Target, a halobacterial output domain-containing protein from Haladaptatus: MTSGDQFEPSTKTVNSLAIVEAVANREGVPALQLQPPLYEAVDPDALDTLLTTERSVSQSPITIQFEYAGYRIIVDSDDEFRIE

Starting binder, a helical miniprotein of 94 residues: SLRKKAYKELLEEIEKKIEERGGMSREELIEILEKEGKEKGLSEEDIKLIAKLYHAYSDERTDRIIDKIFGEEEKEEKEEFKKLVKLIKKVLRQ

Predicted structure:
Amino acid sequence: MTSGDQFEPSTKTVNSLAIVEAVANREGVPALQLQPPLYEAVDPDALDTLLTTERSVSQSPITIQFEYAGYRIIVDSDDEFRIE
Amino acid sequence: SLRKKAYKELLEEIEKKIEERGGMSREELIEILEKEGKEKGLSEEDIKLIAKLYHAYSDERTDRIIDKIFGEEEKEEKEEFKKLVKLIKKVLRQ
């Protein structure tokens, strides 16, 4: 019996794997081959906490920027990020 | 279970090759996971989970996350997965 088709509802949350996969796609490599690990560039739990906390306390949008793997990552909202 | 068997066989394969060759490159590890892992029953979801654990969490936090993912009825599967992930992270970090 398989129960592996449970999907997390994540329609409004940027997650670190999505960022890694997007950068890995740009590099043309699998996510596991991409270096360095994301947590060396940013604390993914801290990023998620900041986005969640700021949304709960304030309606003002927040932009978070950091460098990862030679790219500039810009997180504009809970569900949108850009790679420059 | 088939997942426990896959984790155990991959762990043993990777350990054997490291011992025989005095190490393993990142590229060699990824080839093993993608080719032999698939043949042994490692799912794409397993690979994505391993990638998330490598990129998002330090070693100490990784164990706590794995504890939350696996149920109490999956203790042996969890233990094999922890061993596999720990070895994978060691190779990837060099």
């Amino acid at each position: 019996m398989t129960s592996g088709d449970q999907f997390e509802p994540s329609t409004k949350t940027v997650n670190s794997l999505a960022i890694v996969e997007a950068v890995a796609n740009r590099e043309g490599v699998p996510a596991l081959q991409l270096q360095p690990p994301l947590y060396e560039a940013v604390d993914p739990d801290a990023l998620d906490t900041l986005l969640t906390t700021e949304r709960s306390v304030s309606q003002s949008p927040i932009t978070i920027q950091f460098e990862y793997a030679g790219y500039r990552i810009i997180v504009d909202s809970d569900d949108e990020f850009r790679i420059e | 279970s088939l997942r426990k068997k896959a984790y155990k066989e991959l762990l043993e394969e990777i350990e054997k090759k490291i011992e025989e060759r005095g190490g393993m490159s990142r590229e060699e590890l990824i080839e093993i996971l993608e080719k032999e892992g698939k043949e042994k029953g490692l799912s794409e979801e397993d690979i994505k989970l391993i990638a998330k654990l490598y990129h998002a969490y330090s070693d100490e936090r990784t164990d706590r996350i794995i504890d939350k993912i696996f149920g109490e009825e999956e203790k042996e599967e969890k233990e094999e997965f922890k061993k596999l992930v720990k070895l994978i992270k060691k190779v990837l970090r060099q």

The site centers on a stretch of the target from Pro30 to Tyr39, which offers nonpolar side chains and backbone groups available for hydrogen bonding. Nearby lie Leu17, Val20, Tyr68 and an acidic patch around Asp45. The binder meets this surface mainly with its second and third helices. All structures here are computed, and every shift in binding is a prediction rather than a measurement. Each variant is built on, and compared with, the best design so far, called the incumbent.

The first variant is K52W+H55L, both in helix 3. Binder Lys52 rests on target Leu17. Binder His55 nestles among the target's Val20, Leu34, Pro37 and Leu38, hydrogen-bonding to Tyr68 and the backbone of Ala31 and Leu38. Grafting these changes onto the incumbent loosens its predicted grip. Trp52 gains a hydrogen bond to target Ser16, but Leu55 cannot make the histidine's side-chain bonds, a likely cost.

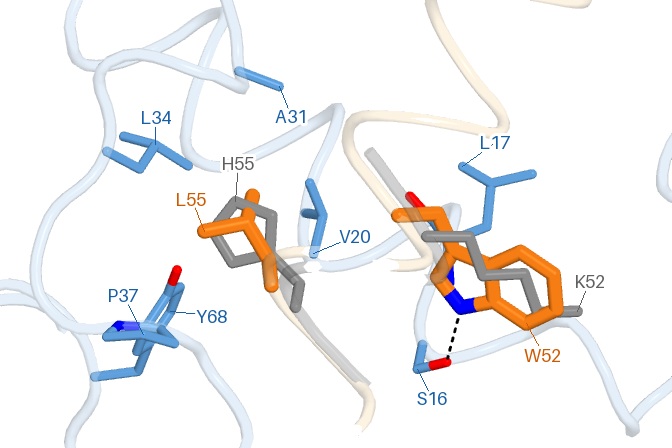
H55L and K52W near target Ser16, Leu17, Val20 and Tyr68, with old side chains gray, new ones orange and target residues blue. The close-ups each come from a single predicted structure, whose polar contacts are dashed; the discussion ignores those that don't recur across predictions.

K52Y+H55A replaces the same lysine and histidine. Here the call is that binding is sharply down. No reliable complex emerges. Alanine would give up both the polar bonds and most of the packing at 55, though the tyrosine may contribute.

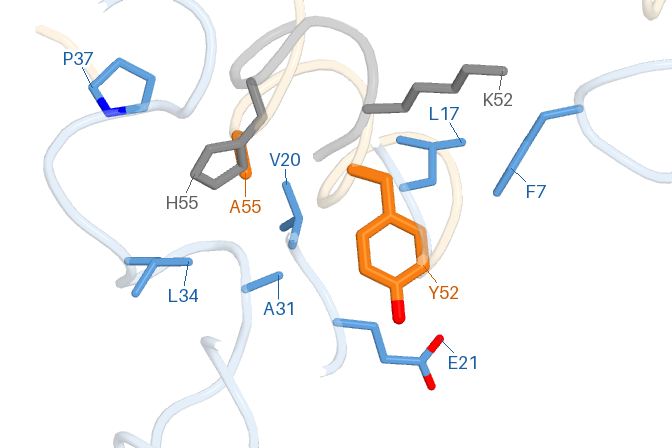
H55A and K52Y near target Leu17, Val20 and Pro37.

H55L+R93F pairs the leucine with a change in helix 5, where binder Arg93 grazes target Tyr39. The model suggests lower affinity. The binder shifts, Phe93 still only grazes Tyr39, and Leu55 again packs without side-chain hydrogen bonds. Seeing this with two different partners points toward the leucine.

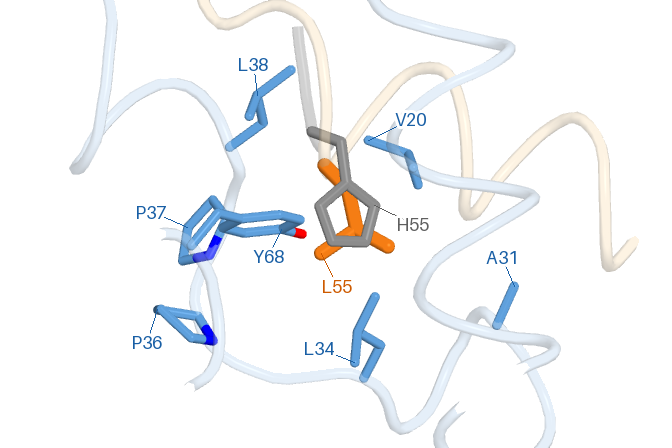
H55L among target Val20, Ala31, Leu34 and Tyr68.

H55W+A56M enlarges both the histidine and binder Ala56, which lies against target Pro44. For this binder, the pair is predicted to hinder binding severely. The docking becomes uncertain, perhaps because two bulky side chains crowd a close fit.

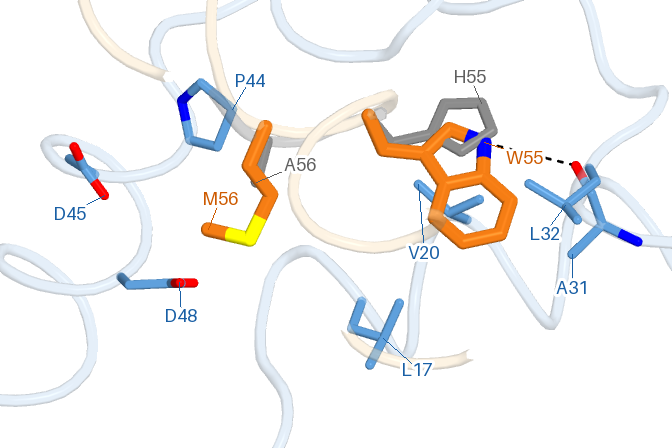
H55W and A56M near target Val20, Ala31 and Pro44.

Y54L+H55F changes the histidine along with binder Tyr54, which covers target Leu32 and Pro37. Grafting them on greatly weakens the modelled grip, and no dependable arrangement is found. Phenylalanine keeps a ring at 55 but lacks the nitrogens that hydrogen-bond, while leucine removes the ring at 54. Either could matter.

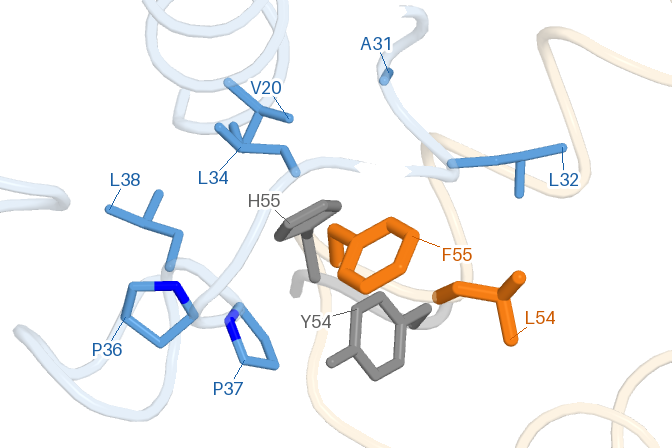
H55F and Y54L near target Leu32, Leu34 and Pro37.

E34K+Y54N alters that tyrosine and binder Glu34, which skims target Pro30 from helix 2. The computed call is that binding is down. The binder's placement is unclear, but a small polar asparagine seems a poor cover for a leucine and a proline.

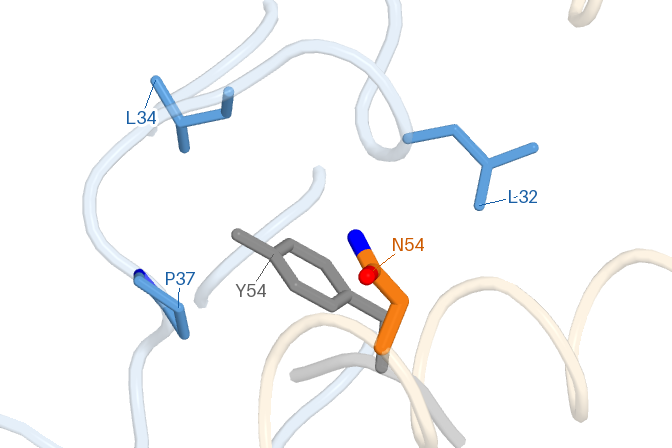
Y54N beside target Leu32, Leu34 and Pro37.

E45R+Y54I changes Tyr54 again, plus binder Glu45, which has no lasting target contact. The model suggests reduced affinity and offers no trustworthy complex. Isoleucine is nonpolar, so the tyrosine's reach and flat shape may be what is missing, although the charge reversal clouds that reading.

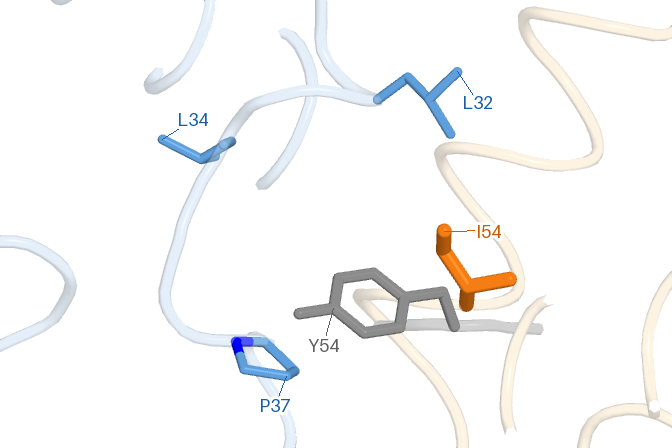
Y54I beside target Leu32, Leu34 and Pro37.

L2I+R61Q changes binder Leu2, which makes no steady contact, and Arg61 in helix 4, which forms a salt bridge with target Asp45. These changes are predicted to help binding, and the variant becomes the incumbent. Ile2 stays off the interface, Gln61 only brushes Asp45, and binder Ser58 now meets target Tyr39. The contacts do not readily explain why this outweighs a salt bridge.

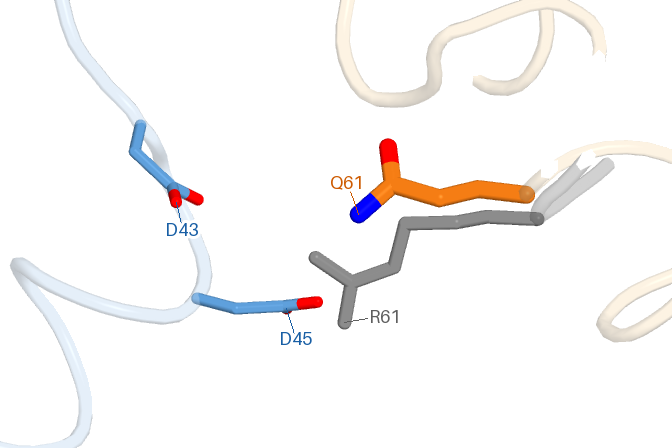
R61Q near target Asp43 and Asp45.

In E27K+Y54F, binder Glu27 starts in faint contact with target Gln33, while Tyr54 in this incumbent also hydrogen-bonds to target Gln35. Adding the pair loosens the predicted grip. Lys27 loses touch with the target. Phe54 still covers Leu32 and Pro37 but lacks the hydroxyl and loses the Gln35 bond, which may account for part of the decline.

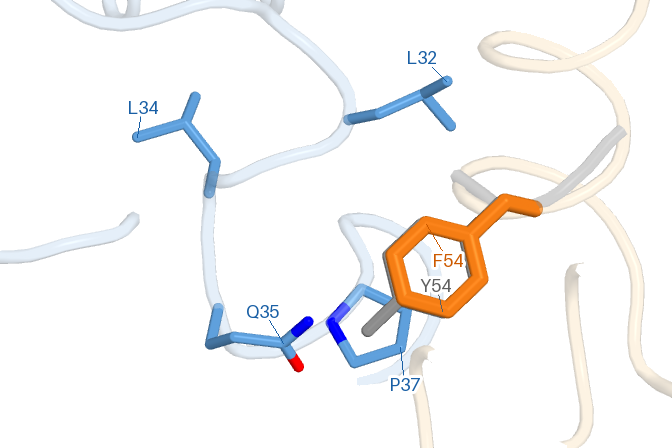
Y54F near target Leu32, Gln35 and Pro37.

H55W+A56E returns to His55 and to Ala56, now lightly touching target Ser16, Tyr39 and Pro44. The forecast is that binding is far down, with no credible docking. Tryptophan at 55 has fared badly with both partners, consistent with limited room, and glutamate would also bring negative charge toward an acidic patch.

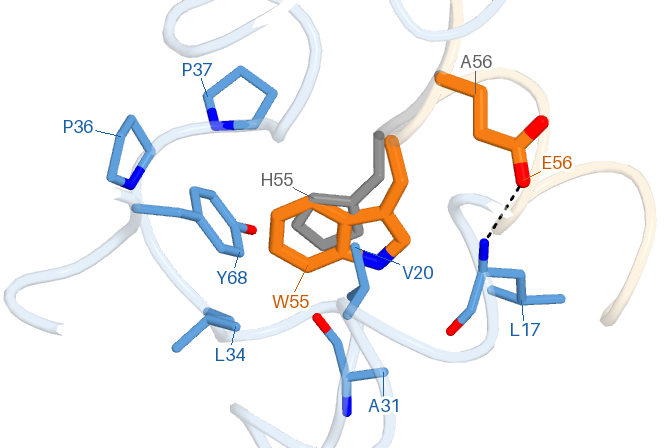
H55W and A56E near target Leu17, Val20 and Tyr68.

E27I+L92H changes Glu27, at the edge of target Gln33, and binder Leu92, which leans on target Leu32 from helix 5. The model suggests much lower affinity and cannot place the binder with confidence. A polar histidine may spoil the nonpolar surroundings of Leu32.

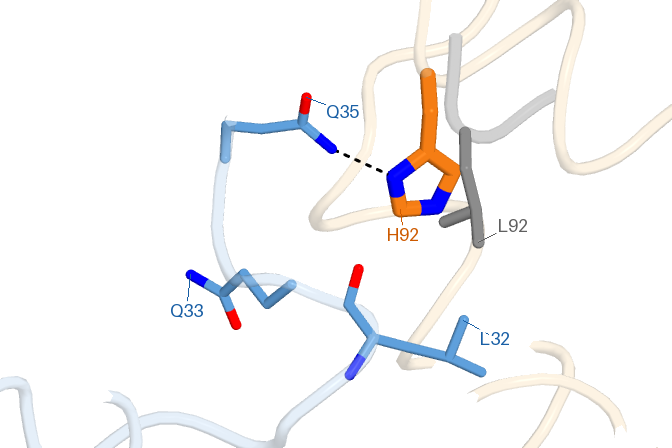
L92H near target Leu32, Gln33 and Gln35.

Y57H+Q61R changes binder Tyr57, a loop residue skimming target Tyr39 and Asp45, and restores arginine in place of Gln61, which brushes Asp45. The combination is expected to hinder binding. The salt bridge returns and binder Arg93 meets Tyr39, but the binder's His55 and Ser58 lose their packing against target Leu38 and Tyr39, respectively. Arginine at 61 may hold the binder in a less favorable position, though His57 could share the blame.

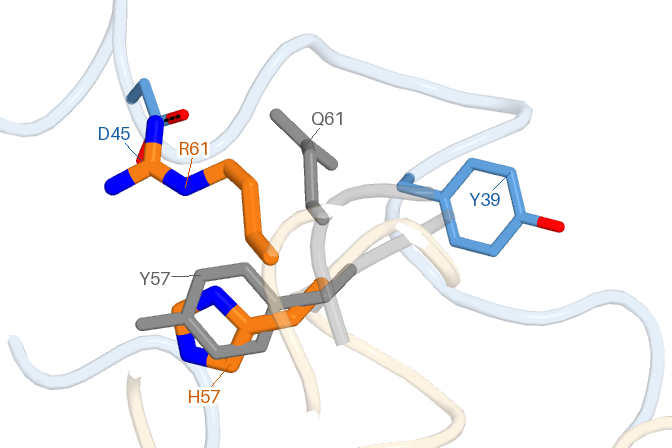
Y57H and Q61R near target Tyr39 and Asp45.

K48R+L92F replaces binder Lys48, in slight contact with target Leu17 and Glu21, and Leu92, against target Leu32. Grafting these on loosens the computed grip greatly, leaving the complex ill-defined. Arginine preserves the charge, so suspicion falls on 92, where both rings tried may fit less well than leucine.

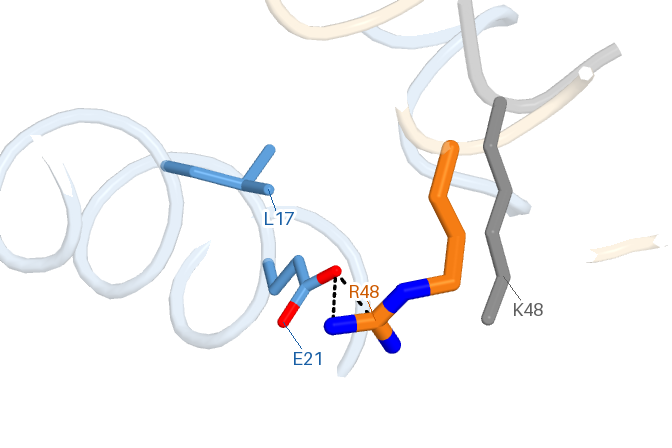
K48R near target Leu17 and Glu21.

K52P+Y57H changes Lys52, now just grazing target Leu17, and Tyr57, near target Tyr39 and Asp45. The prediction is that binding is steeply down. No convincing complex forms. Proline lacks the backbone NH that a helix needs and probably distorts helix 3 a turn before His55.

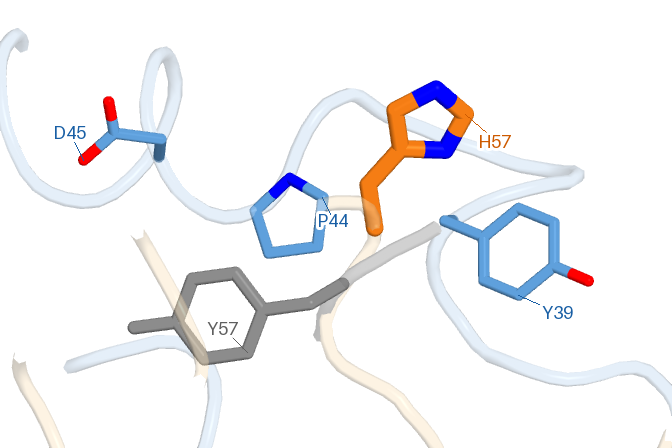
Y57H near target Tyr39, Pro44 and Asp45.

I30L+H55N changes binder Ile30, which lies across target Pro30, Leu32 and Gln33, and His55, with its bonds to target Tyr68 and the nearby backbone. The model suggests higher affinity, making this the incumbent. The binder shifts, and Leu30 keeps Leu32 and Gln33. Asn55 retains the bonds to Tyr68 and the backbone of Ala31 and Leu38, and adds one to the backbone of target Leu34. Its compact amide can both donate and accept hydrogen bonds, which plausibly suits this pocket, although Leu30 may share the credit. Binder Tyr54 loses its Gln35 bond, so that bond appears dispensable.

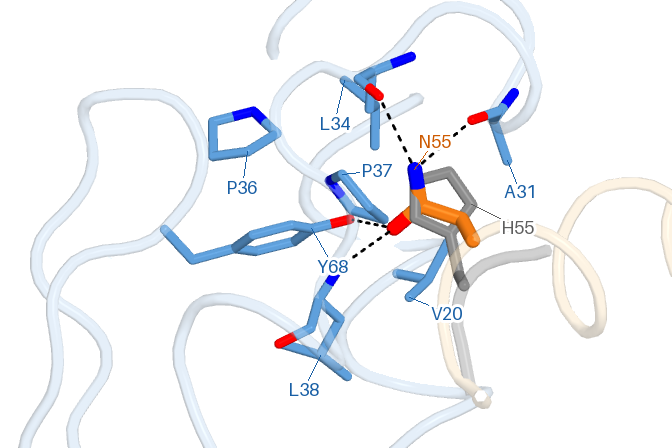
H55N among target Ala31, Leu34, Leu38 and Tyr68.

N55L+R93Q replaces that hydrogen-bonded asparagine and binder Arg93, currently without a stable contact. For this binder, the changes hinder predicted binding. Gln93 gains a hydrogen bond to target Tyr39 and binder Gln61 gains one to Asp43, but Leu55 loses the side-chain bonds. Leucine and asparagine are similar in size, so polarity is the likely difference.

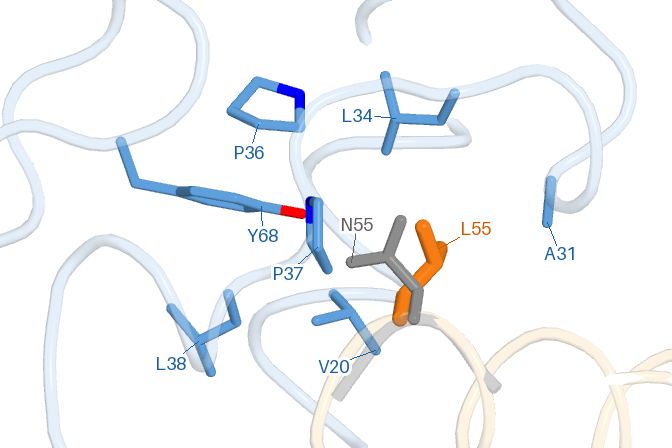
N55L among target Val20, Ala31, Leu34 and Tyr68.

L30V+I65L changes binder Leu30, against target Leu32 and Gln33, and Ile65 in helix 4, which barely reaches target Leu17 and Asp48. Introducing them greatly loosens the expected grip, and the docking is unreliable. Valine may be too short to cover Leu32, or the change at 65 may disturb the binder's own packing.

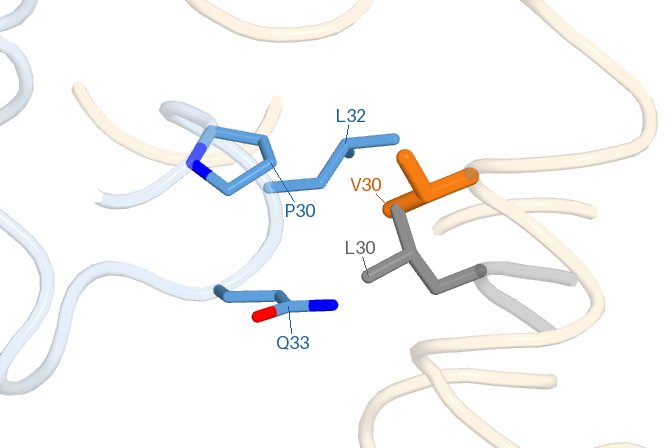
L30V near target Pro30, Leu32 and Gln33.

N55A+A56N changes Asn55 in its pocket and Ala56, which now sits against target Ser16. The computed verdict is that binding is far down, with no well-defined complex. Alanine presumably forfeits the side-chain bonds, and an asparagine one position along evidently cannot stand in.

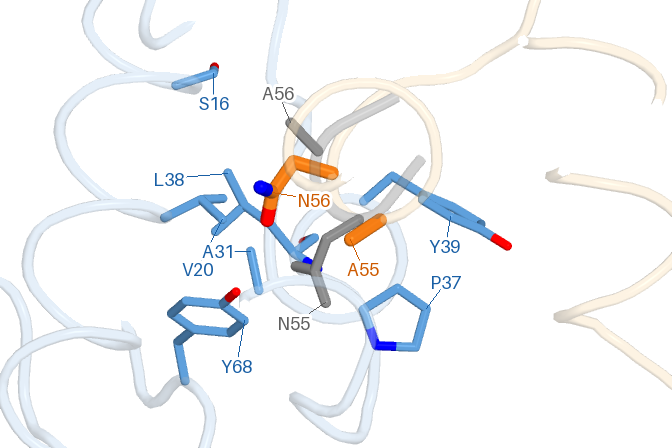
N55A and A56N, laid onto the earlier design's pose, near target Ser16, Val20 and Tyr68.

R26I+S58P changes binder Arg26 in helix 2, which hydrogen-bonds to the backbone of target Leu32, and Ser58, a loop residue skimming target Tyr39. The model suggests higher affinity, and the variant takes over as incumbent. Ile26 lies against Leu32, joined by binder Leu29, while Pro58 contacts target Tyr39 and Pro44. Both add nonpolar contact, and proline may also stiffen the loop, but their contributions cannot be separated.

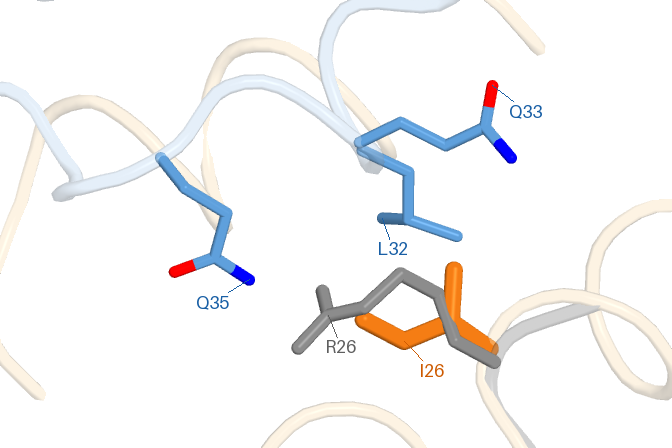
R26I near target Leu32, Gln33 and Gln35.

This last incumbent is the best design overall. It carries L2I+R26I+I30L+H55N+S58P+R61Q, has a confidently modelled interface, and is predicted to bind far better than the start.

Final sequence: SIRKKAYKELLEEIEKKIEERGGMSIEELLEILEKEGKEKGLSEEDIKLIAKLYNAYPDEQTDRIIDKIFGEEEKEEKEEFKKLVKLIKKVLRQ

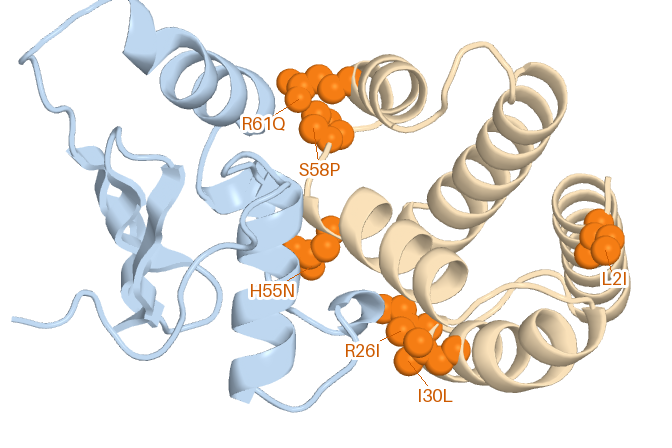
The final complex, with the target pale blue, the binder pale orange and side chains that differ from the start as orange spheres.

For this target, the predictions favor a compact polar side chain at binder position 55, with asparagine bonding to target Tyr68 and the backbone of Ala31, Leu34 and Leu38. They also favor nonpolar cover for target Leu32, supplied by the binder's Ile26, Leu29, Leu30, Ala51, Tyr54 and Leu92. At the other side of the site, they favor a small Ala56, Pro58 against target Tyr39 and Pro44, and glutamine over arginine at 61. In the final model, binder Arg64 forms the salt bridge to target Asp45, Lys52 pairs with Glu21, and Tyr57 hydrogen-bonds to Asp48.

The predictions disfavor leucine, alanine, phenylalanine or tryptophan at 55, larger residues at 56, valine at 30, proline within helix 3, and the replacements tried for Tyr54 and Leu92. Every variant carries paired changes, so the recurring pattern at 55 is better supported than any preference seen only once.